The target is a bacterial pseudouridine synthase, or possibly one domain of it: MTEKLTICFQHHDFVVIDKPVGVSVHKDEEAIGLTENLAEQLQAEQVWLVHRLDKVTSGLLIFALNKQAAVHFYHLFEQHKIEKTYWALSDQKPKTGKTHQLRVAMKSLGSPILGDQRYAGTAADRVYLHAYQLKFDYQGESFCIQSQPTSGRFWAKLGNAEHLKNI

The starting binder is a nanobody, numbered sequentially along its chain: QVQLQESGGGLVQPGGSLRLSCAASGDVSNAILKGWYRQSPGKQRELVATIARNGSIVHVYSVKGRFTISRENAKNAWYLQMNSLKPEDTGVYYCHALLSIRRHSWGQGTQVTVSS

Modelled complex:
Amino acid sequence: MTEKLTICFQHHDFVVIDKPVGVSVHKDEEAIGLTENLAEQLQAEQVWLVHRLDKVTSGLLIFALNKQAAVHFYHLFEQHKIEKTYWALSDQKPKTGKTHQLRVAMKSLGSPILGDQRYAGTAADRVYLHAYQLKFDYQGESFCIQSQPTSGRFWAKLGNAEHLKNI
Amino acid sequence: QVQLQESGGGLVQPGGSLRLSCAASGDVSNAILKGWYRQSPGKQRELVATIARNGSIVHVYSVKGRFTISRENAKNAWYLQMNSLKPEDTGVYYCHALLSIRRHSWGQGTQVTVSS
């Protein structure tokens, strides 16, 4: 019975949470469960998931608090007007490579993400990928939202932290 | 009841620094957000920065890199360090706490004036 999602920021039209590692929003039924849980926590009739993170990724996830805001965020994401920065750890230095996905990109550069065994990362207590920062304009205000990772014992120990934008 | 009191405002030259303090009476350890807002002459009150219970920080882009929010939970206090101040930062600064989903507490405000 865990329960309360960690709120990083609350606006009239949207809320940002810190998604825990291991919570999936890929499939519609999983996203519905998370949105219903958050709506109950906020005592709201409904909230809208406007983008997704991988199950293994922790960090910033935006929900809209009304339908008009949801449509606005769908457009912002589609038009690439939300700048996203991720933190990733690797125990190996990158080489060279070009890919479209962050986890695949890090593997291709010879720097697989720590804990990401599917993409050749060394085993660890989690996959070390965190959605660290969101920057965007919303109705005339410019927001910069940051959340440090709170789980995983290696964030302070390994030296190959990478800041990856707009993936 | 939670009451909030600002201090540290004043007159400063452009490029200068000020540190605002917010002292809370009552328990704010479980507050969802603690933050700073400002109201410039002729404008609506706007967000400056917040810090969430888990330490997540939000700030408006115009103050990024110049203003830093911090907190001291043991002292029931949070702060706004304002560096590289500009005339457009002039206004009344309010500390704020979101104590629960719809319960807000506000300070009375402290004037910050940036002028040559």

The site comprises target strand residues 6–10 and 141–147, nearby Lys135, and a helix end around Leu42 and Gln43. The binder's CDR2 runs alongside target Cys144 and Gln146, pairing backbone to backbone. CDR1 meets target Ile7, Phe9 and Gln10, while CDR3 reaches Gln10, Leu42 and Gln43. All structures and binding changes here are computed, and none has been measured at the bench.

## Ile101→Leu

With Ile101→Leu in CDR3, binding is predicted to weaken. Isoleucine touches target Leu42 and Gln43 and makes a backbone hydrogen bond to Gln10, whereas leucine keeps only the Leu42 contact. The two are the same size, so branching farther from the backbone probably makes a poorer fit.

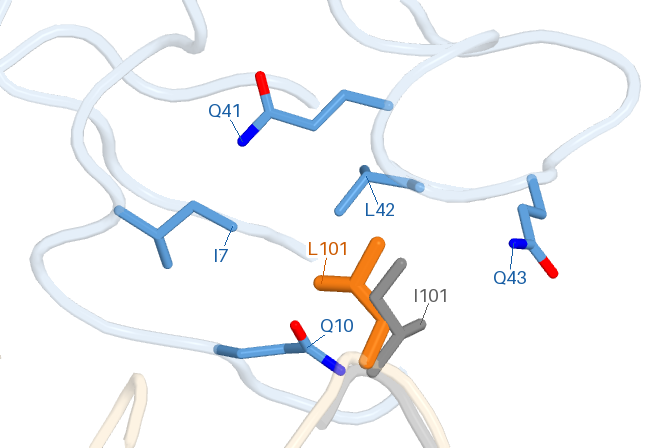
Ile101→Leu near target Gln10, Leu42 and Gln43, with the old side chain gray, the new one orange and target residues blue. Each close-up shows one of several predicted models, with close polar atoms joined by dashes; the discussion ignores those that don't recur across predictions.

## Leu98→Ile

The Leu98→Ile variant performs far worse in the prediction than the current lead, still the starting design. Leu98, in CDR3, rests against target Gln10. With isoleucine the binder has no reliable placement, so I can only suggest that branching beside the backbone disturbs this contact or the loop.

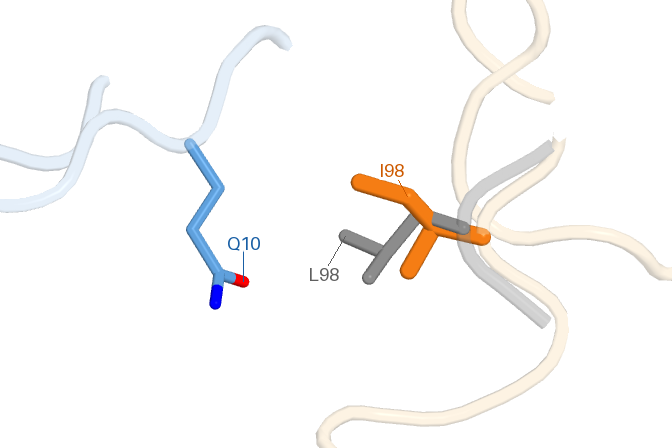
Leu98→Ile superimposed on the earlier pose, beside target Gln10.

## Ile57→Tyr

By the model's reckoning, Ile57→Tyr makes a much weaker binder. Ile57, in CDR2, pairs its backbone with that of target Gln146, and the variant yields no trustworthy complex. Tyrosine could in principle make the same bond, so that contact does not explain the loss.

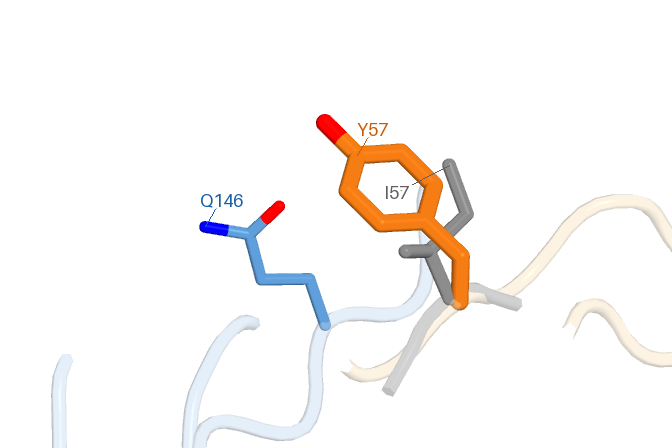
Ile57→Tyr overlaid on the earlier pose, with target Gln146.

## Ile57→Thr

Ile57→Thr likely disfavors complex formation, and strongly. Threonine keeps isoleucine's β-branching, which suits strands, yet the pairing with target Gln146 can no longer be modelled with confidence. Taken with tyrosine, this suggests that an aliphatic side chain helps hold CDR2 in shape.

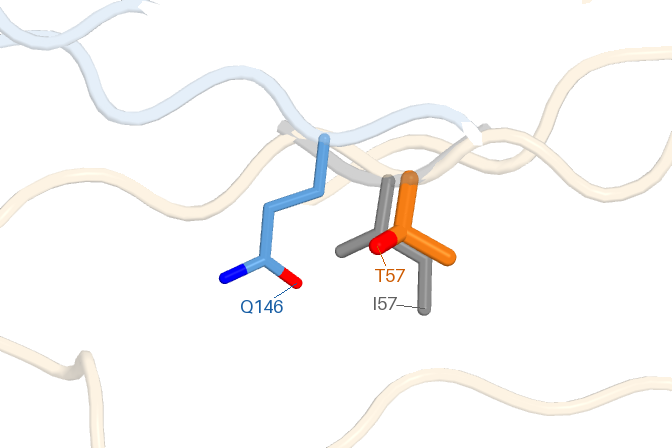
Ile57→Thr beside target Gln146.

## Leu33→Ile

If Leu33→Ile is applied to CDR1, predicted binding drops sharply. Leucine lies against target Phe9 and Gln10, while the isoleucine variant has no dependable docking. As at position 98, shape seems to matter beyond hydrophobicity.

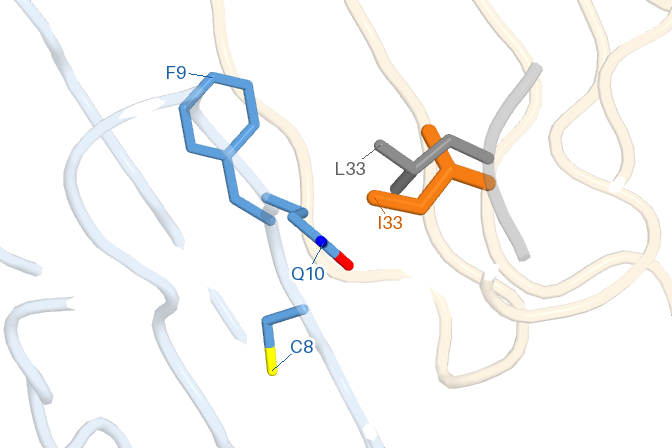
Leu33→Ile with target Cys8, Phe9 and Gln10.

## Ser56→Met

Introducing Ser56→Met into CDR2 is expected to weaken binding greatly. Serine sits against target Cys8 and Ser147 and hydrogen-bonds to the latter. The methionine variant finds no convincing position, plausibly because its long side chain lacks room between these residues.

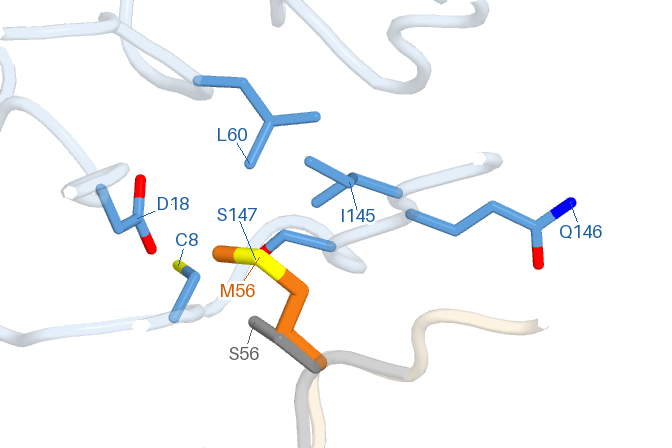
Ser56→Met placed on the earlier pose, near target Cys8, Asp18 and Ser147.

## Ile101→Val

The Ile101→Val variant outperforms the current lead in the prediction and takes its place. Valine preserves the backbone hydrogen bond to target Gln10 and the contacts with Leu42 and Gln43. Unchanged contacts cannot explain the gain, though a shorter side chain may settle more easily against the helix end.

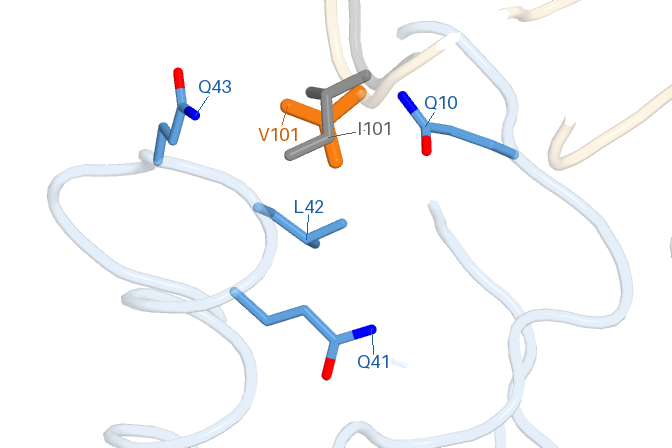
Ile101→Val with target Gln10, Leu42 and Gln43.

## Leu98→Tyr

The model judges Leu98→Tyr a far weaker binder than the current lead. Where leucine met target Gln10, there is now no credible complex to inspect. With both an isomer and an aromatic ring faring badly, this position appears to depend on leucine's particular shape.

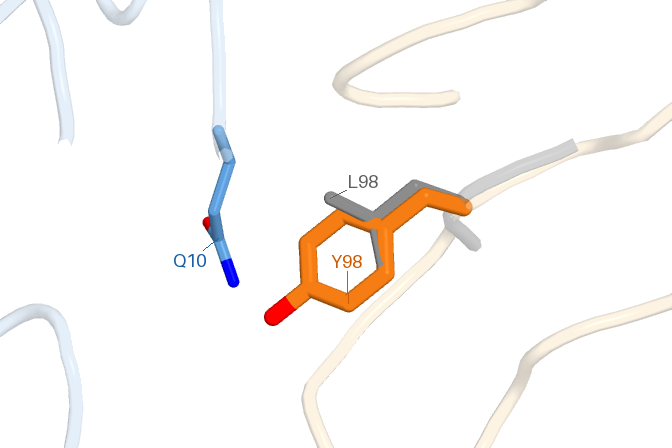
Leu98→Tyr superimposed on the earlier pose, next to target Gln10.

## Ser56→Thr

Ser56→Thr likely leaves complex formation about the same, and is not carried forward. Threonine retains the contacts with target Cys8 and Ser147, including the hydrogen bond, so an extra methyl seems tolerable. A close approach between binder Glu46 and the likewise negative target Glu141 disappears, without evident net benefit.

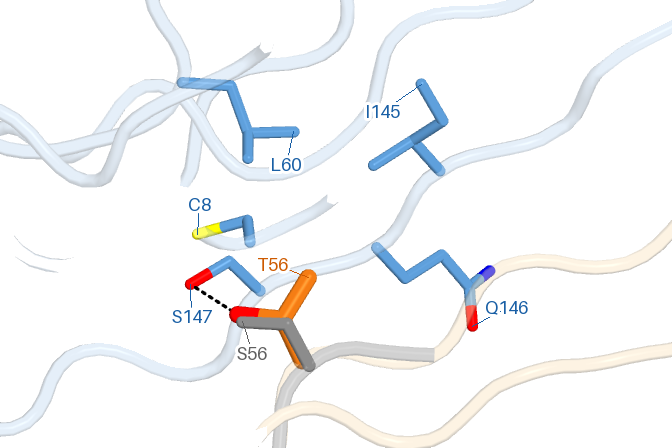
Ser56→Thr among target Cys8, Ile145 and Ser147.

## Ser56→Ala

With Ser56→Ala applied, computed binding goes up, and this variant becomes the current lead. Alanine still touches target Cys8 and Ser147 but gives up the hydrogen bond. A hydroxyl must shed water to enter an interface, and here its bond may not repay that cost. A small nonpolar group seems to suit the space best.

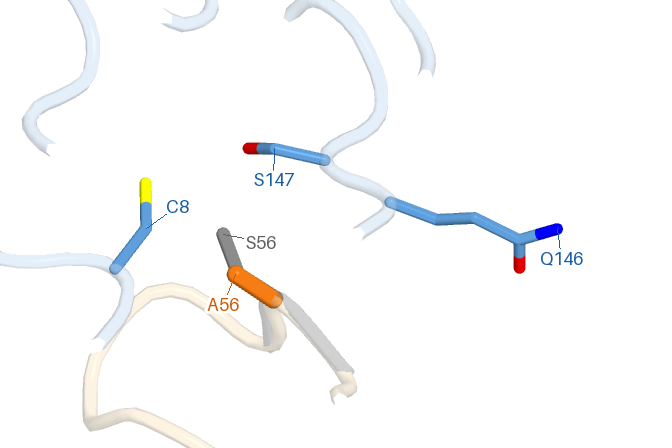
Ser56→Ala with target Cys8, Gln146 and Ser147.

## Val58→Trp

If Val58→Trp is introduced into CDR2, binding is predicted to weaken severely. Valine nestles against target Phe9 and Ile145, whereas the tryptophan variant cannot be placed with any assurance. Although the patch is hydrophobic, an indole ring is probably too large to fit while the neighboring backbones stay paired.

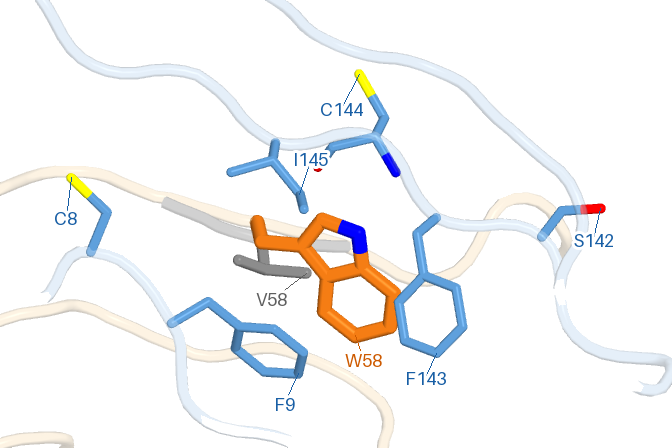
Val58→Trp overlaid on the earlier pose, near target Phe9, Phe143 and Ile145.

## Asn54→Phe

Against the target, the modelled Asn54→Phe variant does worse than the current lead. In that lead, Asn54 of CDR2 touches target Thr6 and also hydrogen-bonds to Ser147. Phenylalanine keeps the Thr6 contact but cannot make the bond, which suggests that a compact polar residue better suits these hydroxyl-bearing neighbors.

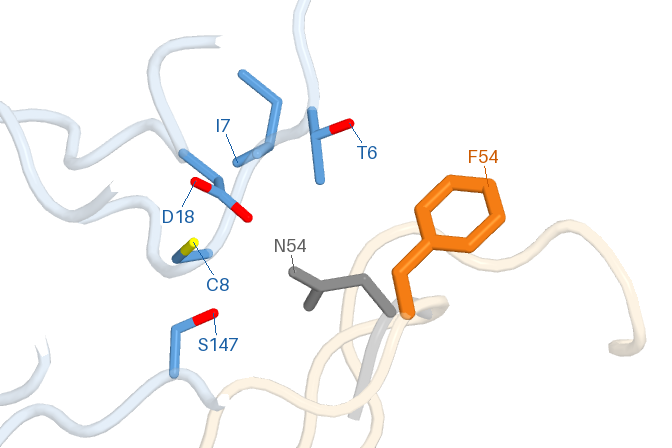
Asn54→Phe near target Thr6, Ile7 and Ser147.

## Val58→Ala

By the model's estimate, Val58→Ala gives a stronger binder, which becomes the current lead. Alanine still reaches target Phe9 and Ile145. Next door, binder His59 regains contact with target Cys144 and adds a hydrogen bond to Gln146. Binder Tyr61 keeps a backbone hydrogen bond to target Ser142, though no longer backbone to backbone, and binder Lys64 leaves Cys144. Less bulk may let the paired strands settle more comfortably.

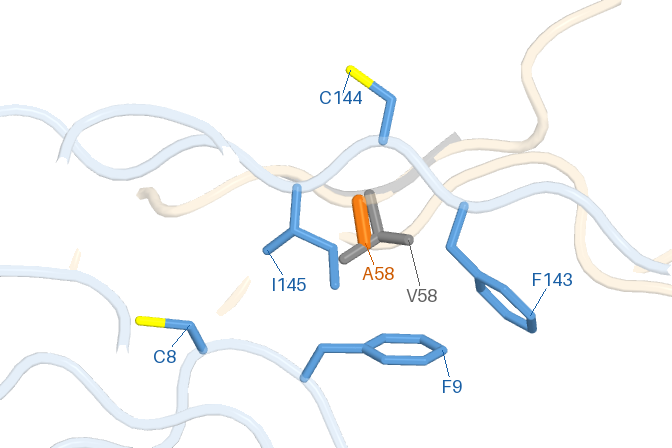
Val58→Ala with target Phe9, Cys144 and Ile145.

## Val101→Gly

Val101→Gly likely has little effect on complex formation, so valine stays. Glycine makes no persistent target contact, giving up Gln10, Leu42 and Gln43, and binder His59 loses its hydrogen bond to target Gln146. The contacts do not explain so even a result. Those at position 101 may contribute little, with leucine's penalty reflecting awkward bulk more than lost interactions.

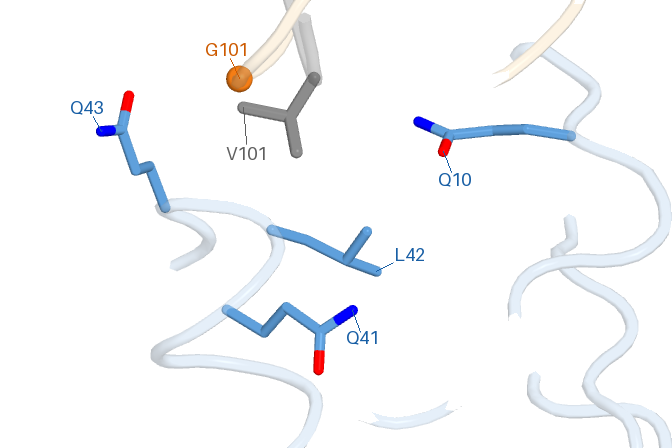
Val101→Gly near target Gln10, Leu42 and Gln43.

## Val101→Pro

If Val101→Pro is applied, predicted binding stays flat, and the current lead is retained. Proline keeps the backbone hydrogen bond to target Gln10 and the Leu42 contact but lets go of Gln43. This part of CDR3 apparently accepts both flexible and rigid residues, provided they are compact.

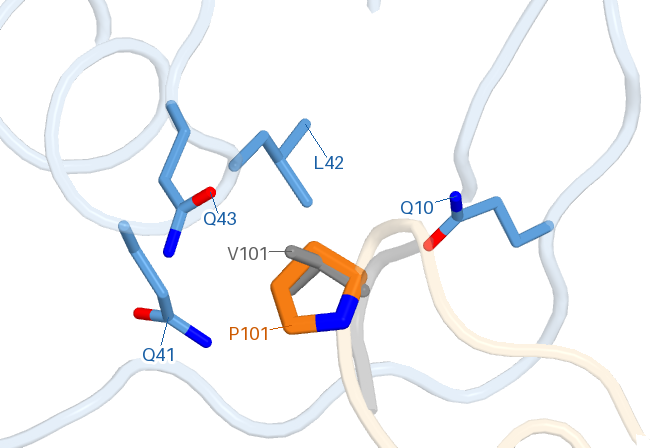
Val101→Pro beside target Gln10, Leu42 and Gln43.

## What the target asks of a binder

The best design combines Ser56→Ala + Val58→Ala + Ile101→Val. It is predicted to bind far better than the start, with a confidently modelled interface.

Its sequence is: QVQLQESGGGLVQPGGSLRLSCAASGDVSNAILKGWYRQSPGKQRELVATIARNGAIAHVYSVKGRFTISRENAKNAWYLQMNSLKPEDTGVYYCHALLSVRRHSWGQGTQVTVSS

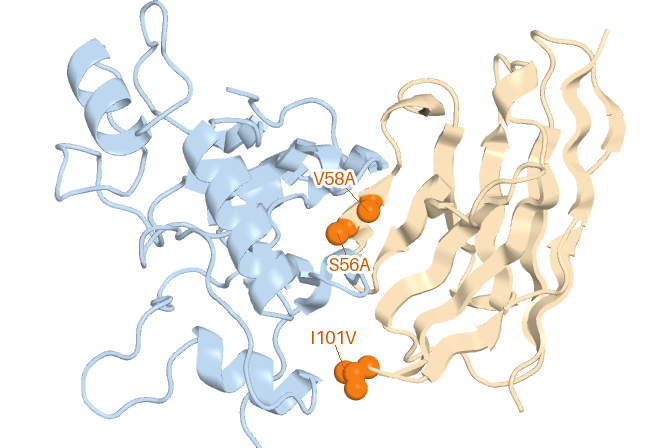
The final complex, with the target pale blue, the binder pale orange and side chains that differ from the start as orange spheres.

The predictions favor a close-fitting CDR2, with binder Ile57 and His59 paired to the backbone of target Gln146 and Cys144. Small nonpolar side chains do best on either side of Ile57: alanine at 56 against target Cys8 and Ser147, and alanine at 58 against Phe9 and Ile145. Position 57 itself prefers isoleucine to tyrosine or threonine, and 54 prefers asparagine, which can bond to target Ser147, to phenylalanine.

Around target Phe9 and Gln10, the predictions favor keeping binder Leu33 and Leu98, where even isoleucine is costly. Binder position 101, beside target Leu42, is more forgiving, with valine, glycine and proline about equal. The main thing to avoid is added bulk at binder positions 54, 56, 58 and 98, beyond the extra methyl tolerated at 56. Every retained replacement makes a side chain smaller while preserving the target residues it touches.